The target is a DUF3368 domain-containing protein from the cyanobacterial family Nostocaceae, or possibly one domain of it. Its site is a patch of aliphatic side chains, backbone groups and polar residues, contributed by neighbouring helices and their adjoining loops. All structures and binding effects described here are computed, and none has been measured.

Target sequence: MQIVLNSSPLIFLSKLNYLHQLLESPDDFYIPQSVADEIKAKSDPSSQTVQALINSGNLQVRASKLITIVNSLNHRLGKGESEAIALAIELNTDYVLLDDSTARREARRLGLNIKGTLAVIKKLSKDGKISIESLDELYQQLIQIEFRVKRSLFDQIFSEH

Starting minibinder, 81 residues: RTLKEVVKDLLHNAEQTFLHAHMIGRYSQQILETAEKGSSKKAKKRILELLENIKEIRKELIKYAKKLGETIEELKEVVKQ

Computed backbone of the complex, before any changes:
Amino acid sequence: MQIVLNSSPLIFLSKLNYLHQLLESPDDFYIPQSVADEIKAKSDPSSQTVQALINSGNLQVRASKLITIVNSLNHRLGKGESEAIALAIELNTDYVLLDDSTARREARRLGLNIKGTLAVIKKLSKDGKISIESLDELYQQLIQIEFRVKRSLFDQIFSEH
Amino acid sequence: RTLKEVVKDLLHNAEQTFLHAHMIGRYSQQILETAEKGSSKKAKKRILELLENIKEIRKELIKYAKKLGETIEELKEVVKQ
């Protein structure tokens, strides 16, 4: 499969130490140039991990050539989100990974398939690539890394399977 | 209107034409996937909703294709100056 990631799922999966398990897949993983630039501007350990994966070719950086679409989306969305959606259209990817509700709604309107960070974690666990010891502990980790989700939504996502 | 302004409109109308064609393709894929899962009442209702979306997107596609044609003619006039 081909998958485009925005910065939010990329950073949070790195902070949880799940990013390498995601990238072990035979899938192709793309990030927008604007997301790569955002990561390069940071110096924290998770950003350094992502930069290493860019340098190794595990994350493929692409700038979208759909310039006016990126600019139009950027009136409502962040630049990383706008370019991620445009890149997903341009490359006709199977998924785009987005967490922001406005970005997800726009991508769905355009007919794209979306997953968030929590959906990726659930998929990795279901596939046996990660082990979730306790859902309560996972929720506390999400709070510690400042991934903002209401407990009721978290419970809903993980109870649906 | 300046040459640069007309060229920017050409690019915009071309990208919008492409985008709306892509959306029709994506919604058509969702119809195929829905039909492959079976022909339940829920599946048929979903297919009709997707068709209504395609119908509206097709109207936008035609609109932007027409604007693209108008922008081509405008650009020819600006270049002749």

The binder lays its first helix across the site. At one end, its L11 and H12 rest against target T68. Binder E15 nestles among target L66, T68 and I69, hydrogen-bonding to the backbone of I67, T68 and I69 and to the T68 side chain. In the middle, binder F18, L19, H22 and M23 together cover target L66, I69, I89 and L110, and H22 also bonds to target N92. At the far end, binder R26 and Y27 both lie against target G111, with the arginine hydrogen-bonded to N92 and the T93 backbone, and the tyrosine to the R109 backbone.

Each mutant is made from, and compared with, the best design so far, which I call the reference. Mutations are always in the binder.

The L11E, F18L, R26Y mutant is predicted to engage the target far less strongly than the starting design does. It has no reliable pose, so only the old contacts can guide us. A charge replaces the leucine beside target T68, the ring over L66 and I89 goes, and so does the arginine that reaches N92 and T93. Any of these could be responsible.

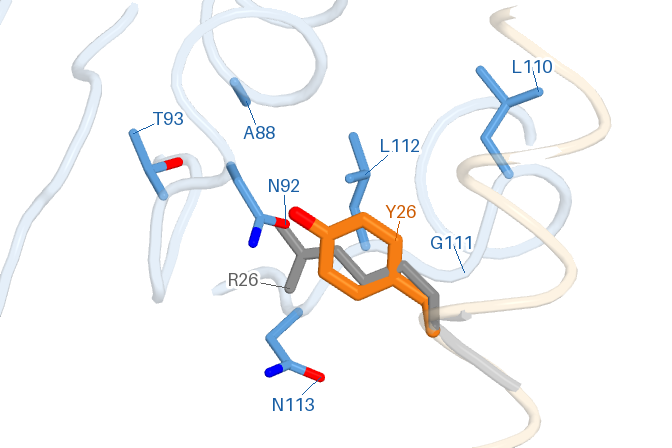
R26Y laid onto the reference pose near target N92, T93 and G111, with the old side chain gray, the new one orange and target residues blue. Only one of the repeated predictions is pictured each time, with dashes for its possible hydrogen bonds; the description keeps to bonds found in a majority of the models.

After Y27F, modelled binding moves downward relative to the reference. The ring still meets target G111, but without the hydroxyl there is no hydrogen bond to the R109 backbone, and the binder sits differently. That bond plausibly helps position this end of the helix in the starting design.

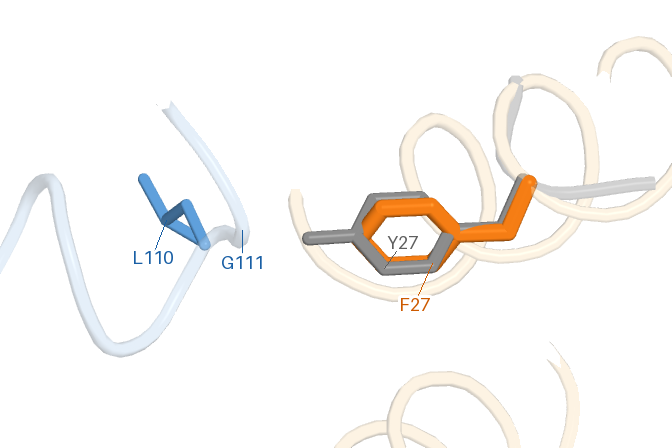
Y27F beside target L110 and G111, with the old binder superimposed on the new pose.

The complex bearing H22M is likely far looser than the reference complex. Histidine lies against target I89 and hydrogen-bonds to N92, whereas the methionine mutant cannot be placed with confidence. A flexible chain may be a poor substitute for a flat, rigid ring here.

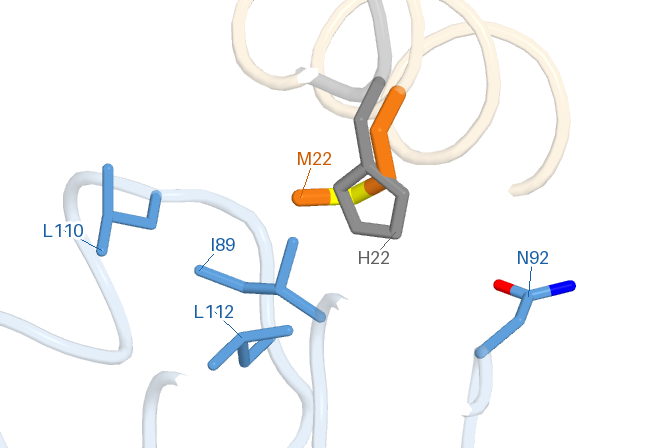
H22M among target I89, N92, L110 and L112.

L19I produces much looser predicted binding than the reference. Leucine sits in the middle of the hydrophobic patch, touching target I69, I89 and L110, and with isoleucine no dependable pose emerges. The two are the same size and similarly greasy, so I suspect shape: isoleucine branches nearer the backbone and may not fill the same space.

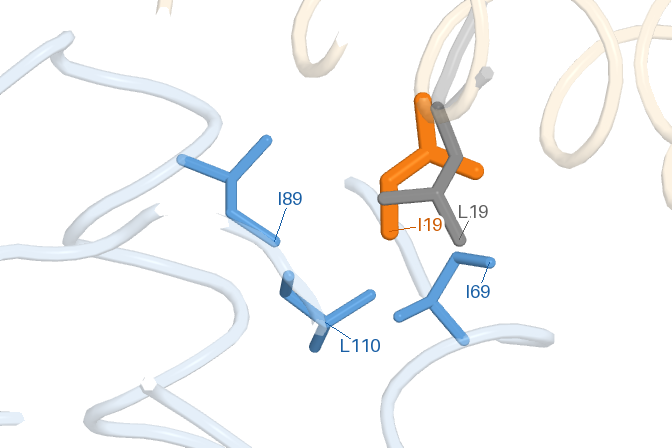
L19I facing target I69, I89 and L110.

With K8Y, the binder is expected to grip the target far better. The lysine has no consistent partner, but the tyrosine lies against target T68 and hydrogen-bonds to N71. A broad ring with a polar tip seems well suited to this polar edge, extending the interface by a helical turn. K8Y is carried forward in the new reference.

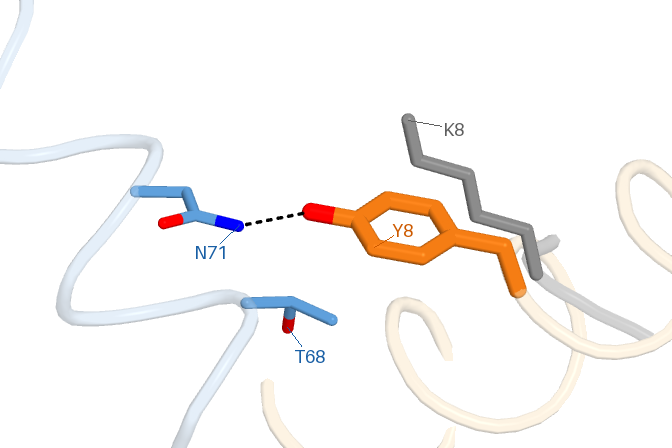
K8Y next to target T68 and N71.

The L11F, F18Y, R26Q mutant engages the target much less strongly than the reference in the model, and its placement is uncertain. It adds bulk beside target T68, brings a hydroxyl toward the nonpolar L66 and I89, and shortens the side chain that bonds to N92 and T93. Their separate costs cannot be untangled.

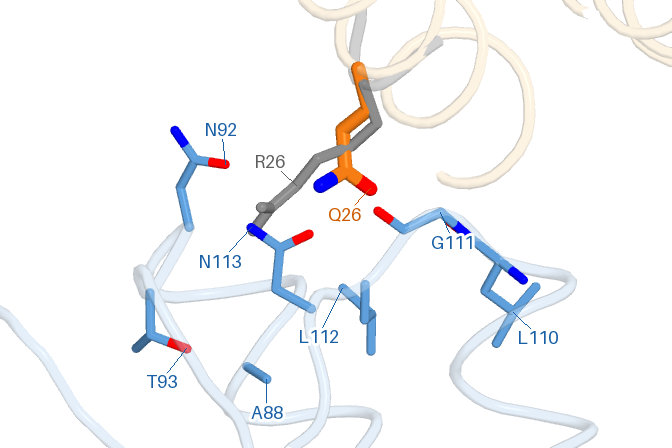
R26Q overlaid on the reference pose, near target N92, T93 and G111.

After R26L, computed binding drops below that of the reference. Leucine keeps the contact with target G111 but cannot hydrogen-bond to N92 or the T93 backbone, and binder H22 loses its own bond to N92 as well. These loops appear to prefer a long hydrogen-bond donor to a purely nonpolar side chain.

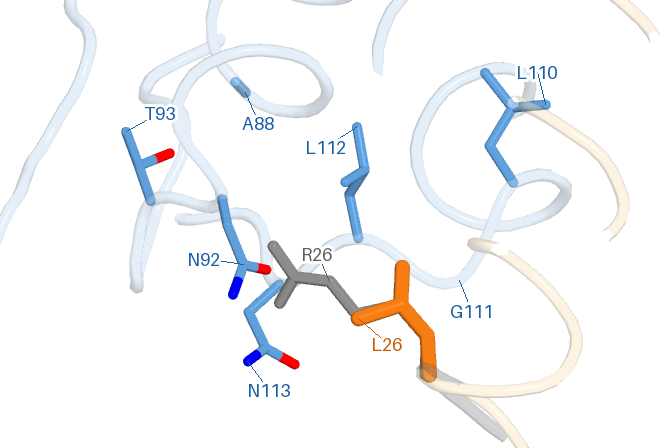
R26L with target N92, T93, G111 and their neighbours.

The complex formed with E15F is likely much looser than with the reference. A carboxylate is a natural partner for the exposed backbone NH groups where the target helix begins, at I67 through I69. Phenylalanine cannot cap a helix in that way, which may be why no convincing pose is found.

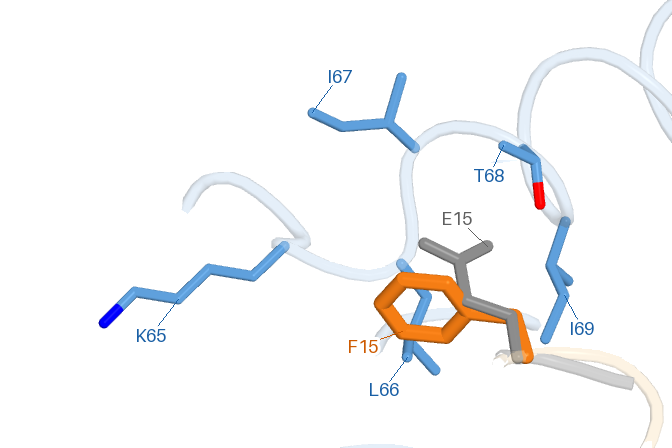
E15F placed on the reference pose alongside target K65 through I69.

Together, Y8N, E15D and Y27S produce far weaker predicted binding, with no trustworthy pose. The tyrosines that meet target T68 and N71 at one end and R109 and G111 at the other both shrink. Aspartate keeps the charge at binder position 15 but may fall short of the target backbone, although this mutant does not isolate that effect.

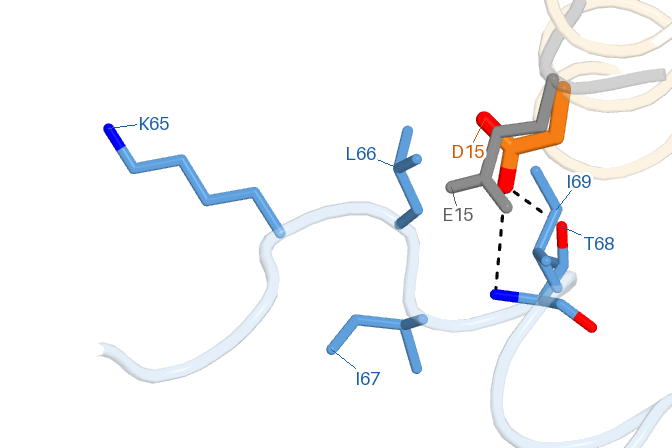
E15D beside target K65 through I69.

With E15Y, the modelled binder grips the target far worse than the reference. The tyrosine does find a place, touching target L66 and I69 and hydrogen-bonding to the K65 backbone. The bonds to I67, T68 and I69 are gone, however, and the new contacts apparently cannot replace the helix cap.

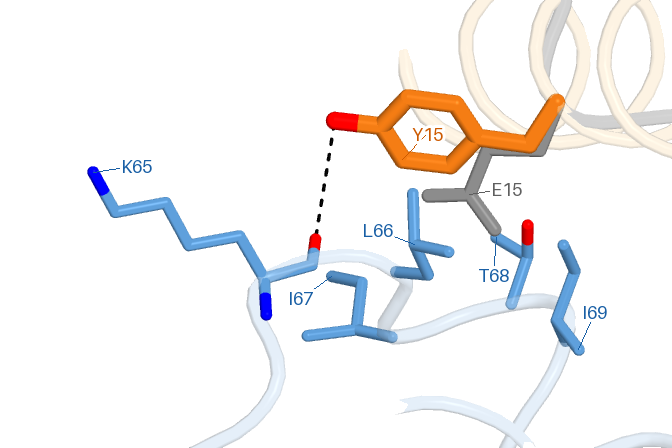
E15Y with target K65, L66, I67, T68 and I69.

The E15A mutant is predicted to engage the target far less strongly, and it settles into no clear pose. Alanine favors helices and is too small to be likely to clash, so the simplest reading is that the glutamate's own interactions are what the binder misses.

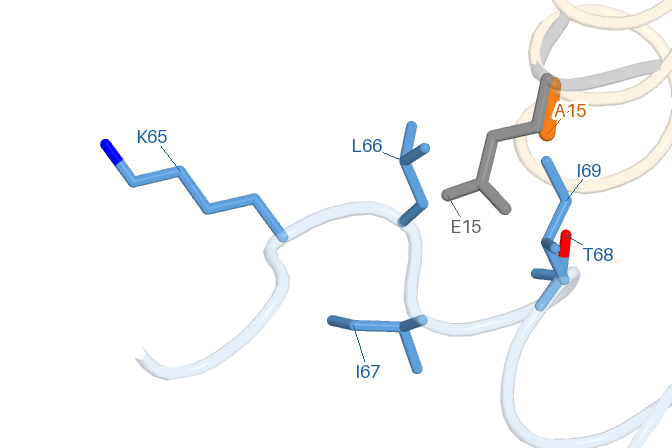
E15A superimposed on the reference pose by target K65 through I69.

After L11H, H12N and R26Y, modelled binding moves sharply downward, and the binder's position is unresolved. The first two mutations alter side chains that rest on target T68, while the third removes the arginine serving N92 and T93. Since R26L is costly alone, R26Y may well contribute, but its share is unknown.

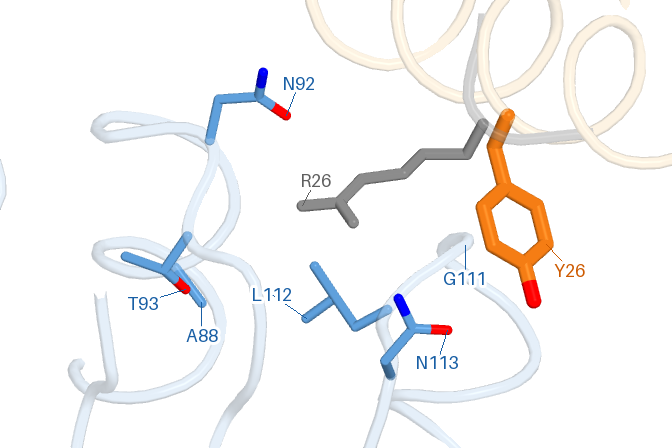
R26Y near target N92, T93, G111 and N113.

The complex bearing Y8N, E15S and R26V is predicted to be far looser than the reference complex, and the binder finds no settled position. The mutant gives up the ring against target T68 and N71, the carboxylate that caps I67 through I69, and the arginine that reaches N92 and T93. Judging by E15A, losing the glutamate could be enough, but the three effects cannot be separated here.

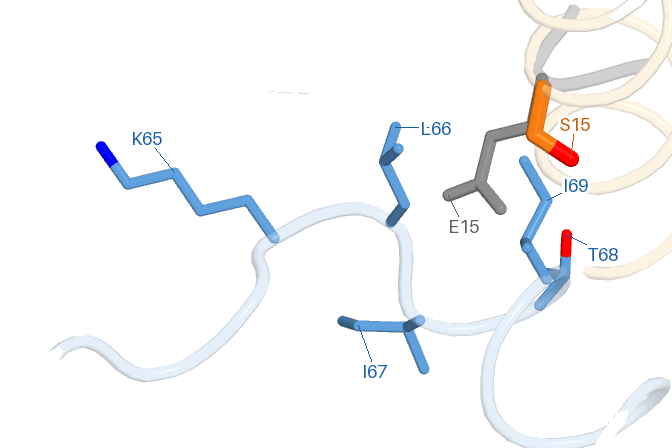
E15S laid onto the reference pose next to target K65 through I69.

H12K produces predicted binding roughly equivalent to that of the reference. Lysine leans on target T68 as histidine does, presumably through its methylene groups, so this contact does not seem to require a ring. The reference keeps H12.

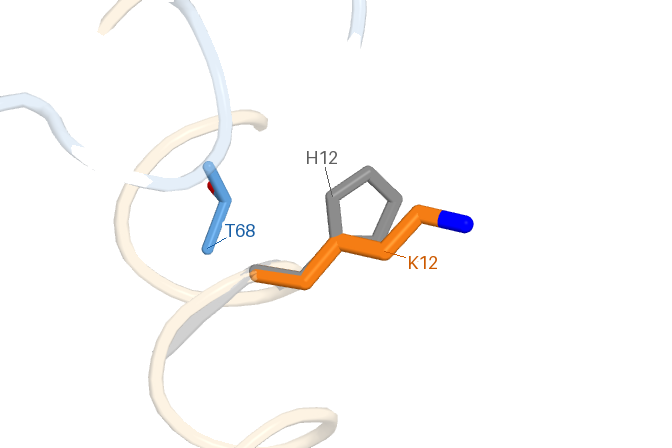
H12K against target T68.

With Q16F, the binder is expected to grip the target better than the reference does. Glutamine only grazes target I69, whereas phenylalanine packs against it, and binder L11 picks up a contact with target I67. Covering more of an aliphatic side chain with a nonpolar ring is a reasonable explanation. Q16F joins K8Y in the reference.

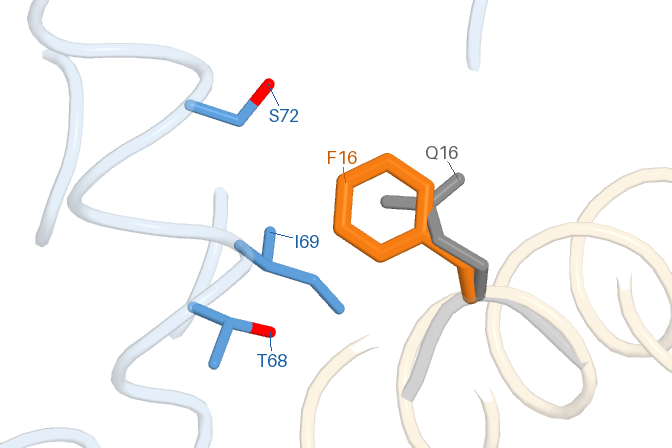
Q16F beside target T68, I69 and S72.

The E15R mutant is predicted to engage the target far less strongly than the reference. The pose changes, and the arginine hydrogen-bonds to the backbone of target I89 and E90 instead of I67 through I69. A positively charged donor is probably a poor match for the NH groups at the start of a helix.

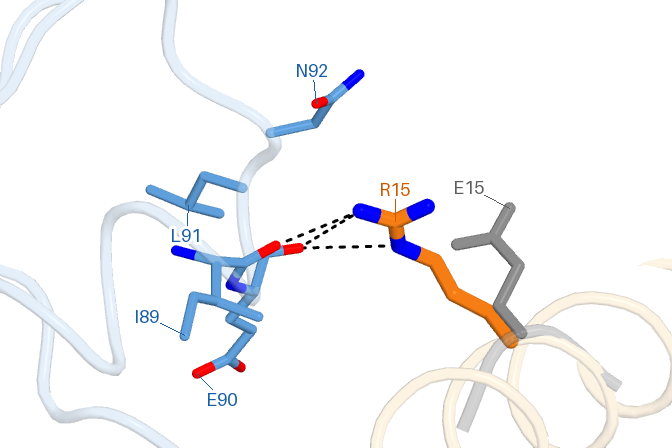
E15R near target I89, E90, L91 and N92, with the old binder laid onto the new pose.

After H22Y, Y27F and I57A, computed binding moves upward relative to the reference. Binder Y22 keeps the contact with target I89, gives up the hydrogen bond to N92 and reaches L112. Binder F27 stays on target G111 without bonding to R109, and position 57, on the binder's second helix, has no lasting target contact before or after. Nearby, binder R26 trades the T93 backbone for hydrogen bonds to target N113 and the G111 backbone, which binder Q30 now also bonds to. Y27F alone is unfavorable in the starting design, so the larger ring at 22 is a tempting explanation, but no mutant isolates it. All three mutations are carried forward.

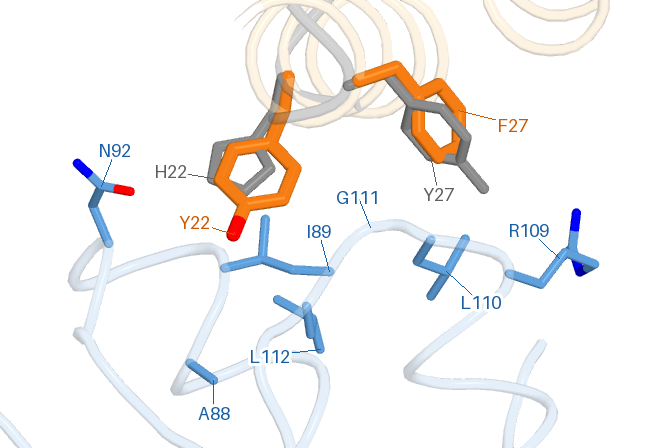
H22Y and Y27F with target I89, N92, R109, G111 and L112.

The complex formed with Y22F is likely little different in strength from the reference. Phenylalanine still covers target I89 and L112 and also touches N92. Elsewhere, binder L19 gains contact with target I89, F16 loses contact with S72, and R26 switches from N113 back to the T93 backbone. The ring at 22 appears to matter more than its hydroxyl. The reference keeps Y22.

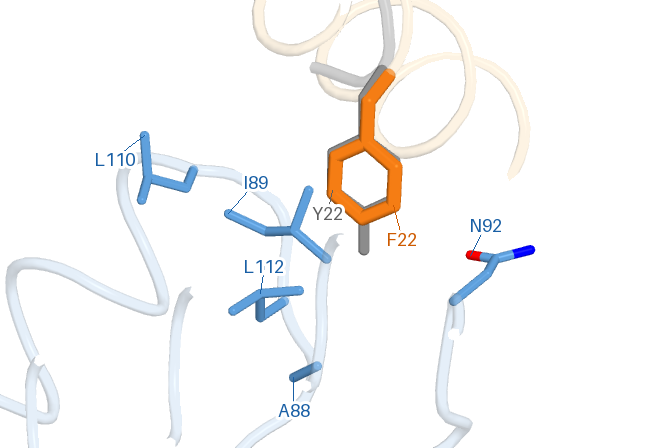
Y22F among target A88, I89, N92, L110 and L112.

The best design overall carries K8Y, Q16F, H22Y, Y27F and I57A. It is predicted to bind far better than the start, and its interface is modelled with confidence.

Final sequence: RTLKEVVYDLLHNAEFTFLHAYMIGRFSQQILETAEKGSSKKAKKRILELLENIKEARKELIKYAKKLGETIEELKEVVKQ

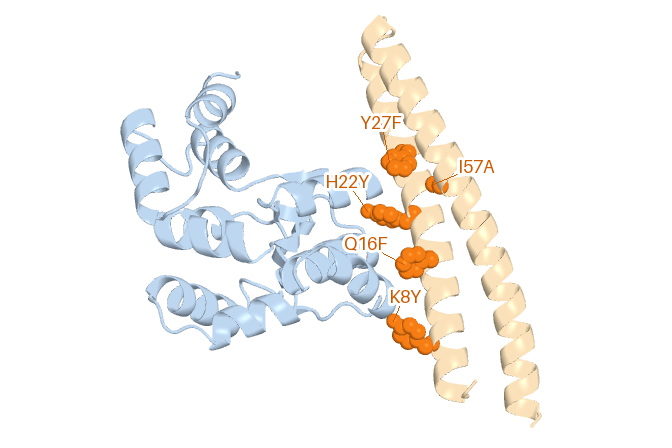
The whole final complex, with the target pale blue, the binder pale orange and side chains that differ from the start as orange spheres.

The predictions favor a binder helix with a nonpolar middle and hydrogen-bonding groups toward both ends. The clearest preference is for glutamate at binder position 15, capping the target helix at I67 through I69. Aromatic, small and positively charged replacements all fare much worse. Around it, the models favor tyrosine at 8, against target T68 and N71, and phenylalanine at 16, over I69 and S72. Position 12 accepts either histidine or lysine.

In the middle, the favored residues are leucine at 19, where even isoleucine is best avoided, and a ring at 22 against target I89 and L112, where tyrosine and phenylalanine do about equally well and methionine does poorly. Binder L11, F18 and M23 complete the nonpolar face, though none is varied on its own.

At the far end, the predictions favor arginine over leucine at 26, where it can hydrogen-bond to the target's loops. The best design holds a ring at 27 against target G111, but removing that ring's hydroxyl as a lone change is expected to weaken the starting binder.